Interviewer: What chemical problem does this site on the bacterial toxin HigB-2 pose?

Designer: It offers a strand edge with backbone groups to pair, flanked by greasy patches and charged helical surfaces. A binder has to suit all three at once. The structures and binding effects here are a prediction model's estimates, not measurements.

Interviewer: The target is: MLTFIELHPFATVRDKYLNDDEFAALQLYLTEHPDKGDVIPHSGGCRKLRWAIEGRGKRGGVRVIYFLRLNPGQIVLVTMYAKNVQENIDPKLLRRLKEVFENG

Our starting minibinder, 75 residues long, is: DRFERRLREAEPELLEFLGNPLYSRLHFLFFDVDSETVRKIARQIAEVLRRNGRGGLPLRLKSNSENHVHIIEIR

Folding the sequences together gives this model.
């Protein structure tokens, strides 16, 4: 049994980028490869996964920002965005979001 | 099965997630678990939510039989 928690920034945009089947594919991938995303320096341990939505060609790429909880089997989905909209997110914002969630 | 007991033990953490200011949705993923067992677990989760004043939260069951995965989504 694995747990995914969507934070507001992720949930706000997820339906625009992924249908249920596409999201399940992302969840399965992160289940099998939780450390595949690149650690974002100074973010408090957030990772960035470059994900290609199947059937959308080269321009269907998204970036998924997430972190792993110390309780294994818990993955927190922070936000996502299309690669052509934004390349980077401020690590200090990500660290603050993670701190608010974990202390909250 | 084991999840029934673990859900009762994990109830405080579940309620803590649901009360978190940044929380929006929660997903439980079950691999190689039959659909009848997943439906039983979903009813148990719904009962936990109900007795804690959260009975209005929708639950969605999603399945991908090709990958033997069931997902319980709490909004």
């Amino acid at each position: 049994m694995l747990t995914f928690i969507e934070l507001h920034p992720f949930a706000t945009v997820r339906d625009k980028y992924l249908n249920d089947d596409e999201f399940a594919a992302l969840q399965l991938y992160l289940t099998e490869h939780p450390d595949k995303g690149d650690v974002i320096p100074h973010s408090g341990g957030c990772r960035k996964l470059r994900w290609a939505i199947e059937g959308r060609g080269k321009r269907g790429g998204v970036r998924v920002i997430y972190f792993l909880r110390l309780n294994p089997g818990q993955i927190v989905l922070v936000t996502m965005y299309a690669k052509n909209v934004q390349e980077n997110i401020d690590p200090k914002l990500l660290r603050r979001l993670k701190e608010v969630f974990e202390n909250g | 099965d084991r999840f029934e007991r673990r859900l009762r033990e994990a109830e405080p953490e579940l309620l803590e997630f649901l009360g978190n200011p940044l929380y929006s949705r929660l997903h439980f993923l079950f691999f190689d678990v039959d659909s009848e067992t997943v439906r039983k677990i979903a009813r148990q989760i719904a009962e936990v939510l109900r007795r804690n004043g959260r009975g209005g939260l929708p639950l969605r069951l999603k399945s991908n039989s090709e990958n033997h995965v069931h997902i319980i989504e709490i909004r």

Mutations refer to the binder, and each trial is compared with the template, the best design so far. What does Glu16→Gln + Tyr23→Ile do?

Designer: The modelled interaction gets much stronger, and this becomes the template. Loop residue Tyr23 only grazes the target, whereas isoleucine nestles against its Ile5 and Phe101, plausibly a better hydrophobic fit. In the binder's first helix, Gln16 gains a hydrogen bond to target Gln74.

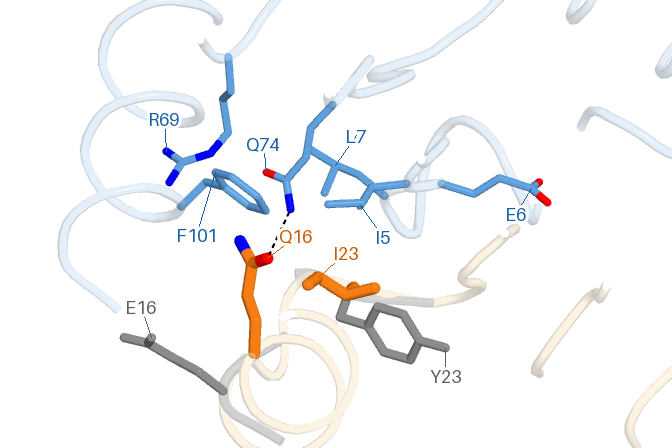
Tyr23→Ile + Glu16→Gln near target Ile5, Gln74 and Phe101, with old side chains gray, new ones orange and target residues blue. Here and below, any dashes link polar atoms that lie close in one sampled model; the text goes by what most predictions agree on, which may be fewer bonds.

Interviewer: What about Lys62→Gln + Asn64→Asp + Asn67→Asp?

Designer: Predicted affinity hardly moves. In the binder's second strand, position 62 trades a salt bridge to target Asp20 for a backbone hydrogen bond and escapes the like charge of target Arg14, which may balance out. Neither aspartate keeps contact with target Leu28.

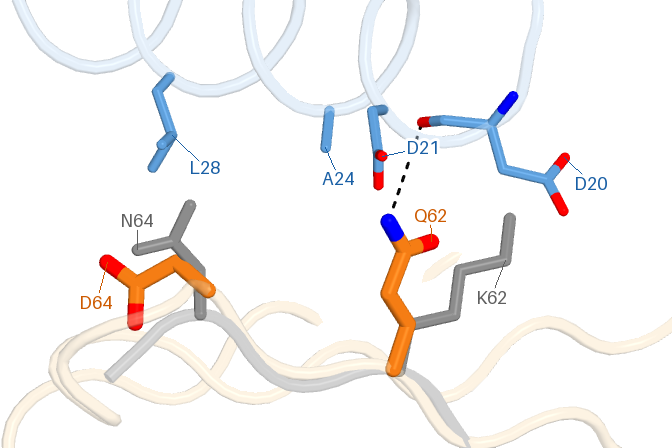
Lys62→Gln + Asn64→Asp near target Asp20 and Leu28.

Interviewer: And Gln16→Glu + Ile23→Val?

Designer: The modelled interaction stays about as strong. Valine still reaches target Ile5 and Phe101, while position 16 loses its hydrogen bond. That suggests the earlier gain owes more to a branched hydrophobe at 23 than to Gln16.

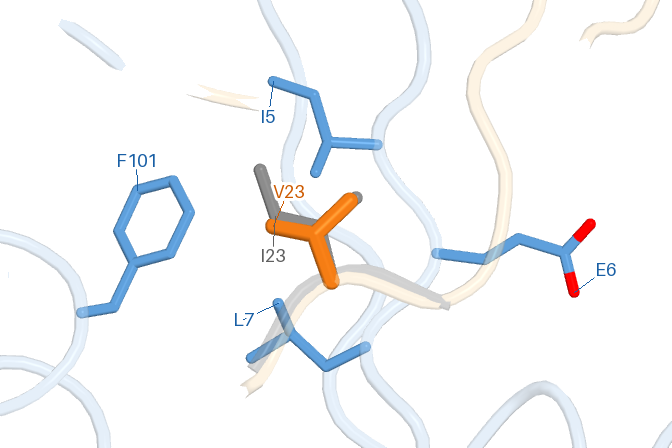
Ile23→Val near target Ile5 and Phe101.

Interviewer: How does Glu9→Gln + Arg25→Lys + Phe30→Lys fare?

Designer: It is expected to reduce affinity sharply. Arg25, on the binder strand that pairs with the target, forms salt bridges to target Glu6 and Asp15. Lysine keeps the charge but neither bridge, perhaps lacking arginine's reach and forked tip. Positions 9 and 30 also lose touch with target Met1, so the blame may be shared.

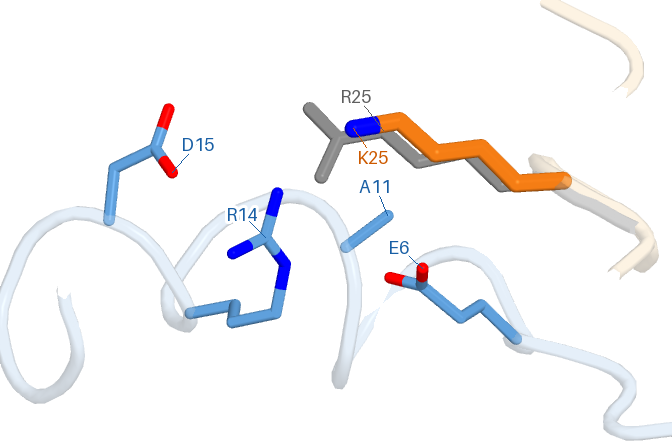
Arg25→Lys near target Glu6, Arg14 and Asp15.

Interviewer: What happens with Glu13→Ala + Arg60→Thr?

Designer: Predicted stability is essentially unchanged. Helical Glu13 gives up hydrogen bonds to target Thr3 and Gln74. Strand residue Arg60 loses its bridge to target Asp20, but also its proximity to the target's positive Arg14, a possible compensation.

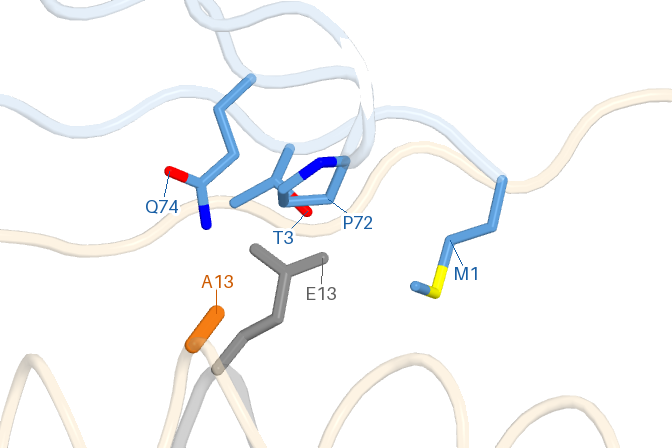
Glu13→Ala near target Thr3 and Gln74.

Interviewer: And Glu13→Pro + Gly19→Pro?

Designer: The modelled interaction gets weaker. Pro13 loses the same hydrogen bonds as alanine, and Pro19 loses a faint touch on target Gly104. Since alanine is tolerated, I suspect the backbone: both positions are helical, and proline cannot donate a helix hydrogen bond.

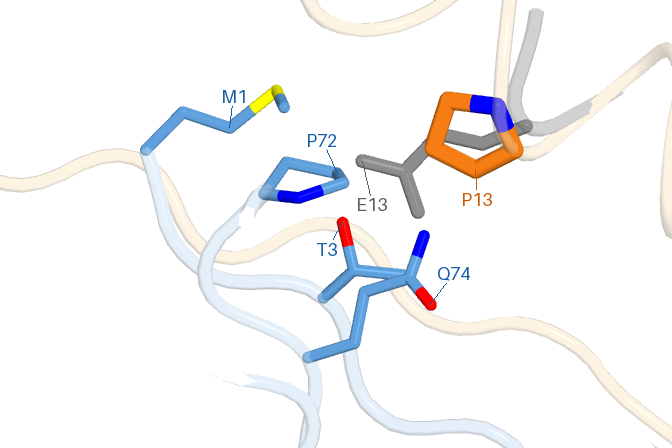
Glu13→Pro near target Thr3 and Gln74.

Interviewer: Where does Glu13→Ala + Leu22→Gln + Arg75→Glu lead?

Designer: To no clear change in expected affinity. Ala13 again forgoes the hydrogen bonds. In the binder's loop, Gln22 loses target His8 and Leu97 but still rests on Val100 and Phe101, so leucine seems dispensable. Position 75 makes no lasting contact with either charge.

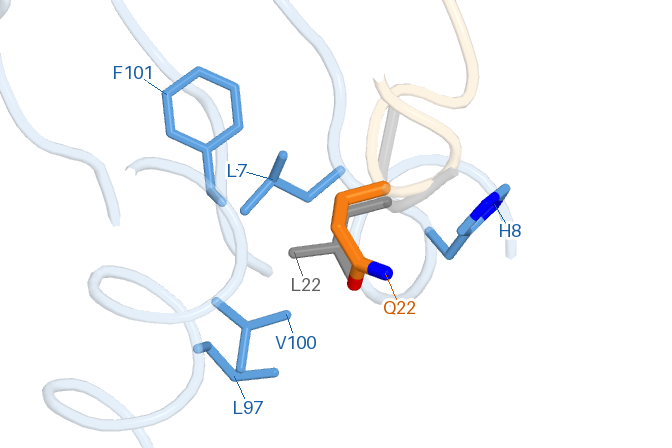
Leu22→Gln near target Leu97, Val100 and Phe101.

Interviewer: What of Gln16→Ala + Ile71→Val?

Designer: That is predicted to destabilize the complex. Ala16 cannot hydrogen-bond to target Gln74, and Val71, in the third strand, withdraws from light contact with target Ala24 and Gln27. Glu16 also lacks that bond without evident cost, so its loss alone is a poor explanation.

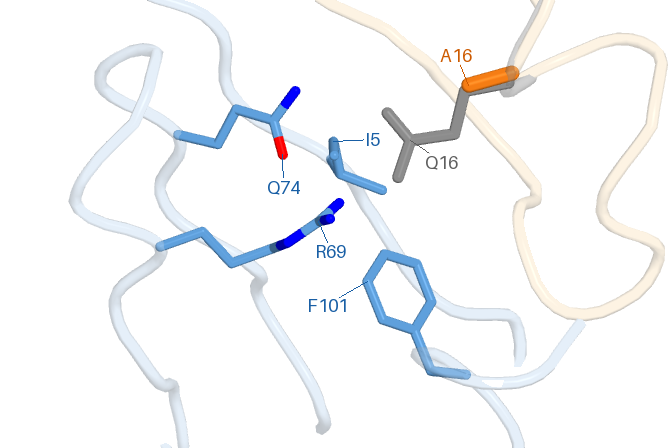
Gln16→Ala near target Gln74.

Interviewer: And Ile23→Lys + Phe30→Trp?

Designer: Expected affinity falls steeply, with no reliable binding arrangement emerging. Lysine would put a charge against target Ile5 and Phe101, and tryptophan might crowd target Met1. Both explanations are conjecture.

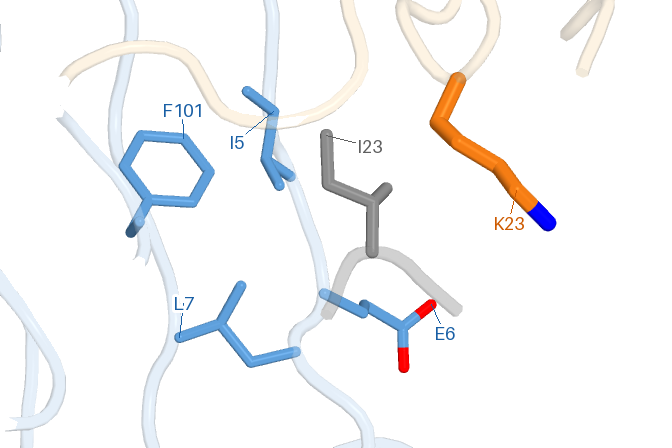
Ile23→Lys laid onto the template's pose, near target Ile5 and Phe101.

Interviewer: What do the predictions say about Arg25→Tyr + Leu26→Phe?

Designer: The modelled interaction gets far weaker, and the binder shifts. Tyr25 preserves backbone pairing with target Glu6 but cannot form salt bridges. Next door, Phe26 leans on target Ile5 instead of Thr3. Either could contribute.

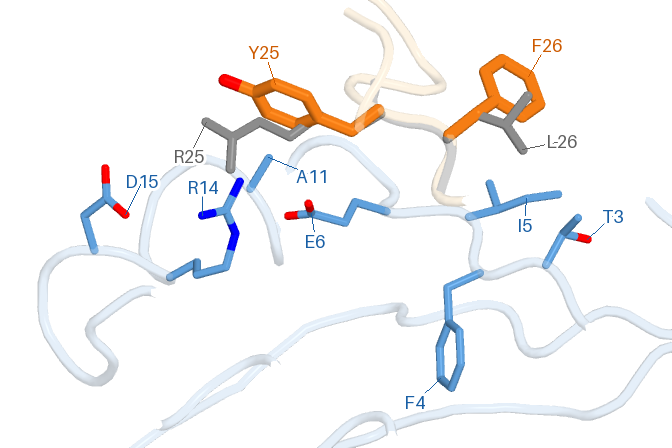
Arg25→Tyr + Leu26→Phe near target Thr3, Ile5, Glu6 and Asp15.

Interviewer: How about Leu22→Ala + Ser24→Gly?

Designer: Predicted affinity holds level. Ala22 retains target Phe101 while releasing Leu97 and Val100. Gly24 stops packing against target His8 but keeps its strand pairing with Glu6. The backbone seems to matter more here than the side chains.

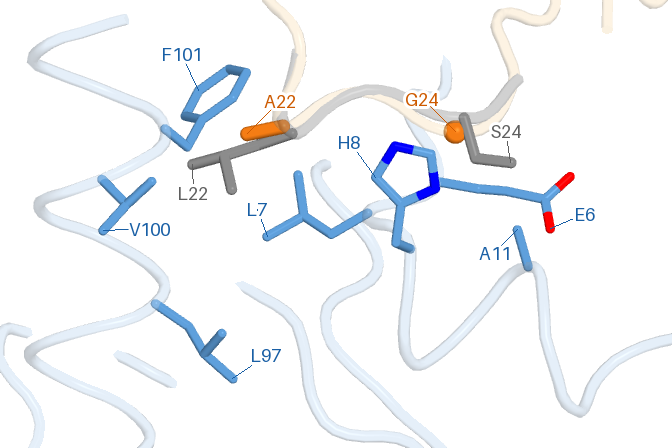
Leu22→Ala + Ser24→Gly near target Glu6, His8 and Phe101.

Interviewer: And Arg25→Gln + Asn67→Val?

Designer: A large destabilization of the complex is predicted. The binder repositions, leaving Gln25 without a steady partner, and loop position 67 moves from target Leu28 to skim Ile5 and Phe101. Losing arginine's salt bridges may loosen the strand's anchoring.

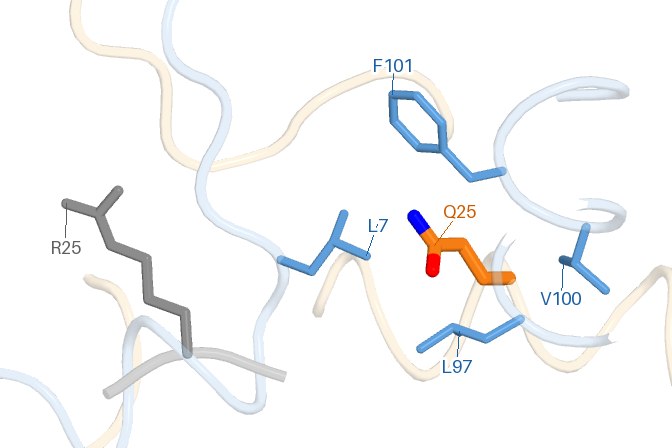
Arg25→Gln, with the old binder laid onto the new pose, showing target Leu7, Leu97, Val100 and Phe101.

Interviewer: What comes of Ala10→Phe + Ser24→His + Arg25→Trp?

Designer: This is expected to reduce affinity. His24 gains a hydrogen bond to target His8, but Trp25 forfeits both salt bridges, and helical Phe10 leaves target Met1. Every replacement of Arg25 so far accompanies a predicted loss, though always alongside other mutations.

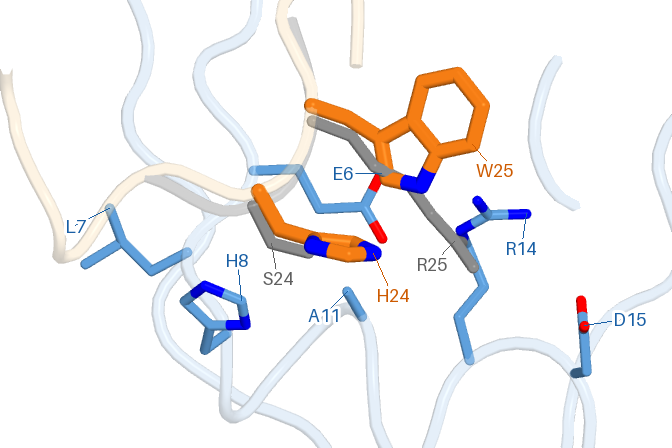
Arg25→Trp + Ser24→His near target Glu6, His8 and Asp15.

Interviewer: And Glu13→Asp + Leu22→Ala + Phe30→Leu?

Designer: The trio is expected to enhance affinity and becomes the template. Shorter Asp13 keeps the hydrogen bonds to target Thr3 and Gln74, Leu30 still covers Met1, and Ala22 holds only Phe101. Binder Asn20 and Ile71 gain packing on target Gly104 and Ala24, but they also do so in the neutral Ala22 and Gly24 trial. The contacts don't settle why this helps.

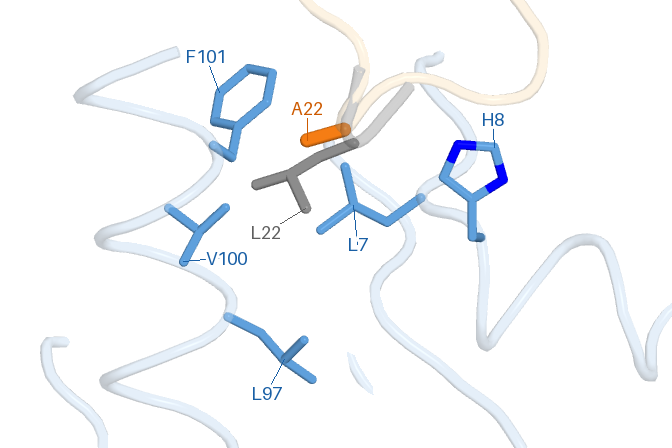
Leu22→Ala near target Leu97, Val100 and Phe101.

Interviewer: What does Asn20→Phe + Arg60→Lys do?

Designer: The modelled interaction weakens greatly. Loop residue Asn20 hydrogen-bonds to the backbone of target Phe101, which a phenylalanine side chain cannot do. Lys60 keeps the bridge to target Asp20, making position 20 the likelier cause. The binder's first helix also loses contacts with target Met1 and Thr3.

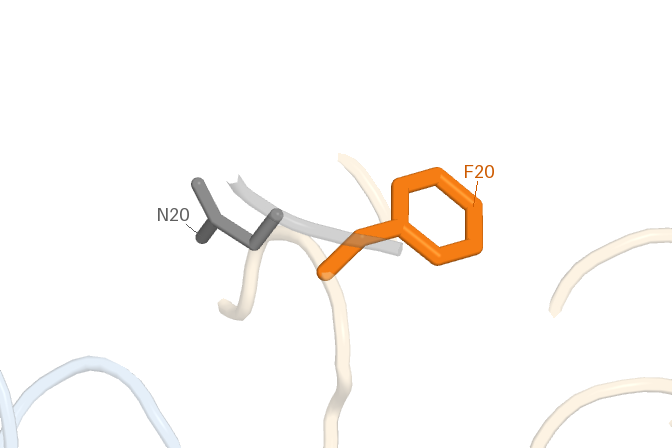
Asn20→Phe, with the old binder laid onto the new pose and no target residue near enough to draw.

Interviewer: And Glu9→Pro + Ala10→Val?

Designer: The pair is predicted to stabilize the complex and is carried forward. Val10 packs against target Met1 as alanine does, and Pro9 only brushes it. Farther away, binder Phe3 gains hydrophobic contacts with target Leu2, Pro34 and Leu68. Proline, here in the loop before the helix, may steer that segment into place.

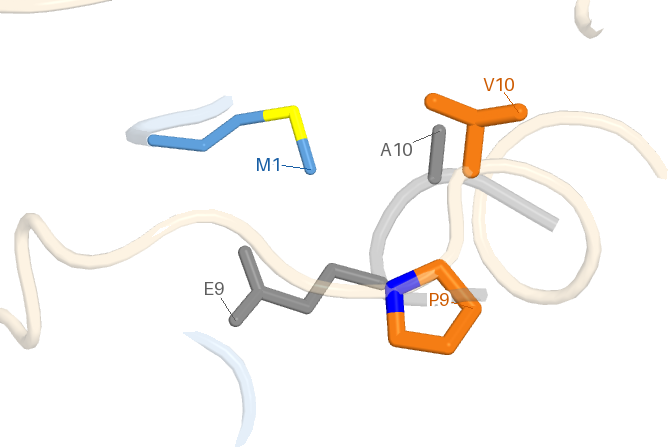
Ala10→Val + Glu9→Pro near target Met1.

Interviewer: Which design is best overall?

Designer: That one, with a modelled interaction far stronger than at the start. It carries Glu9→Pro + Ala10→Val + Glu13→Asp + Glu16→Gln + Leu22→Ala + Tyr23→Ile + Phe30→Leu.

Its sequence is: DRFERRLRPVEPDLLQFLGNPAISRLHFLLFDVDSETVRKIARQIAEVLRRNGRGGLPLRLKSNSENHVHIIEIR

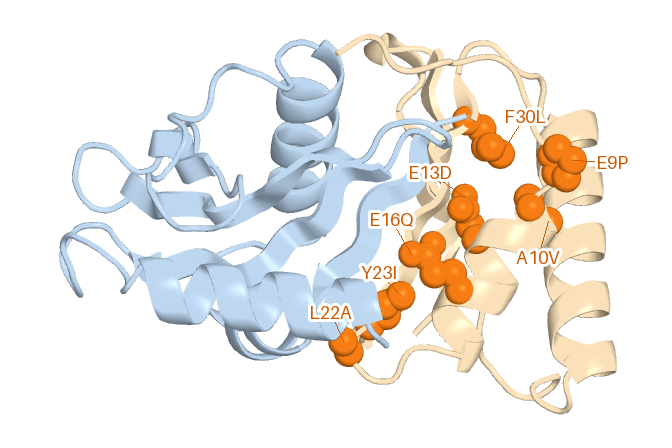
The final complex, target pale blue and binder pale orange, with side chains changed from the start as orange spheres.

Interviewer: So what does this target want from a binder?

Designer: The predictions favor a strand, binder residues 24 to 29, paired with target Leu2, Phe4 and Glu6, with Arg25 bridging Glu6 and Asp15. They favor isoleucine or valine at 23 against target Ile5 and Phe101, and asparagine at 20 for the backbone of Phe101. Modest hydrophobes at 10 and 30 suit target Met1, while binder Phe3 settles on the patch around target Leu2 and Leu68. Binder positions 13, 22, 24, 60 and 62 look more forgiving.

With the caveat that mutations come in groups, the predictions argue against replacing Arg25, putting lysine or tyrosine at 23 or phenylalanine at 20, and placing prolines within the first helix.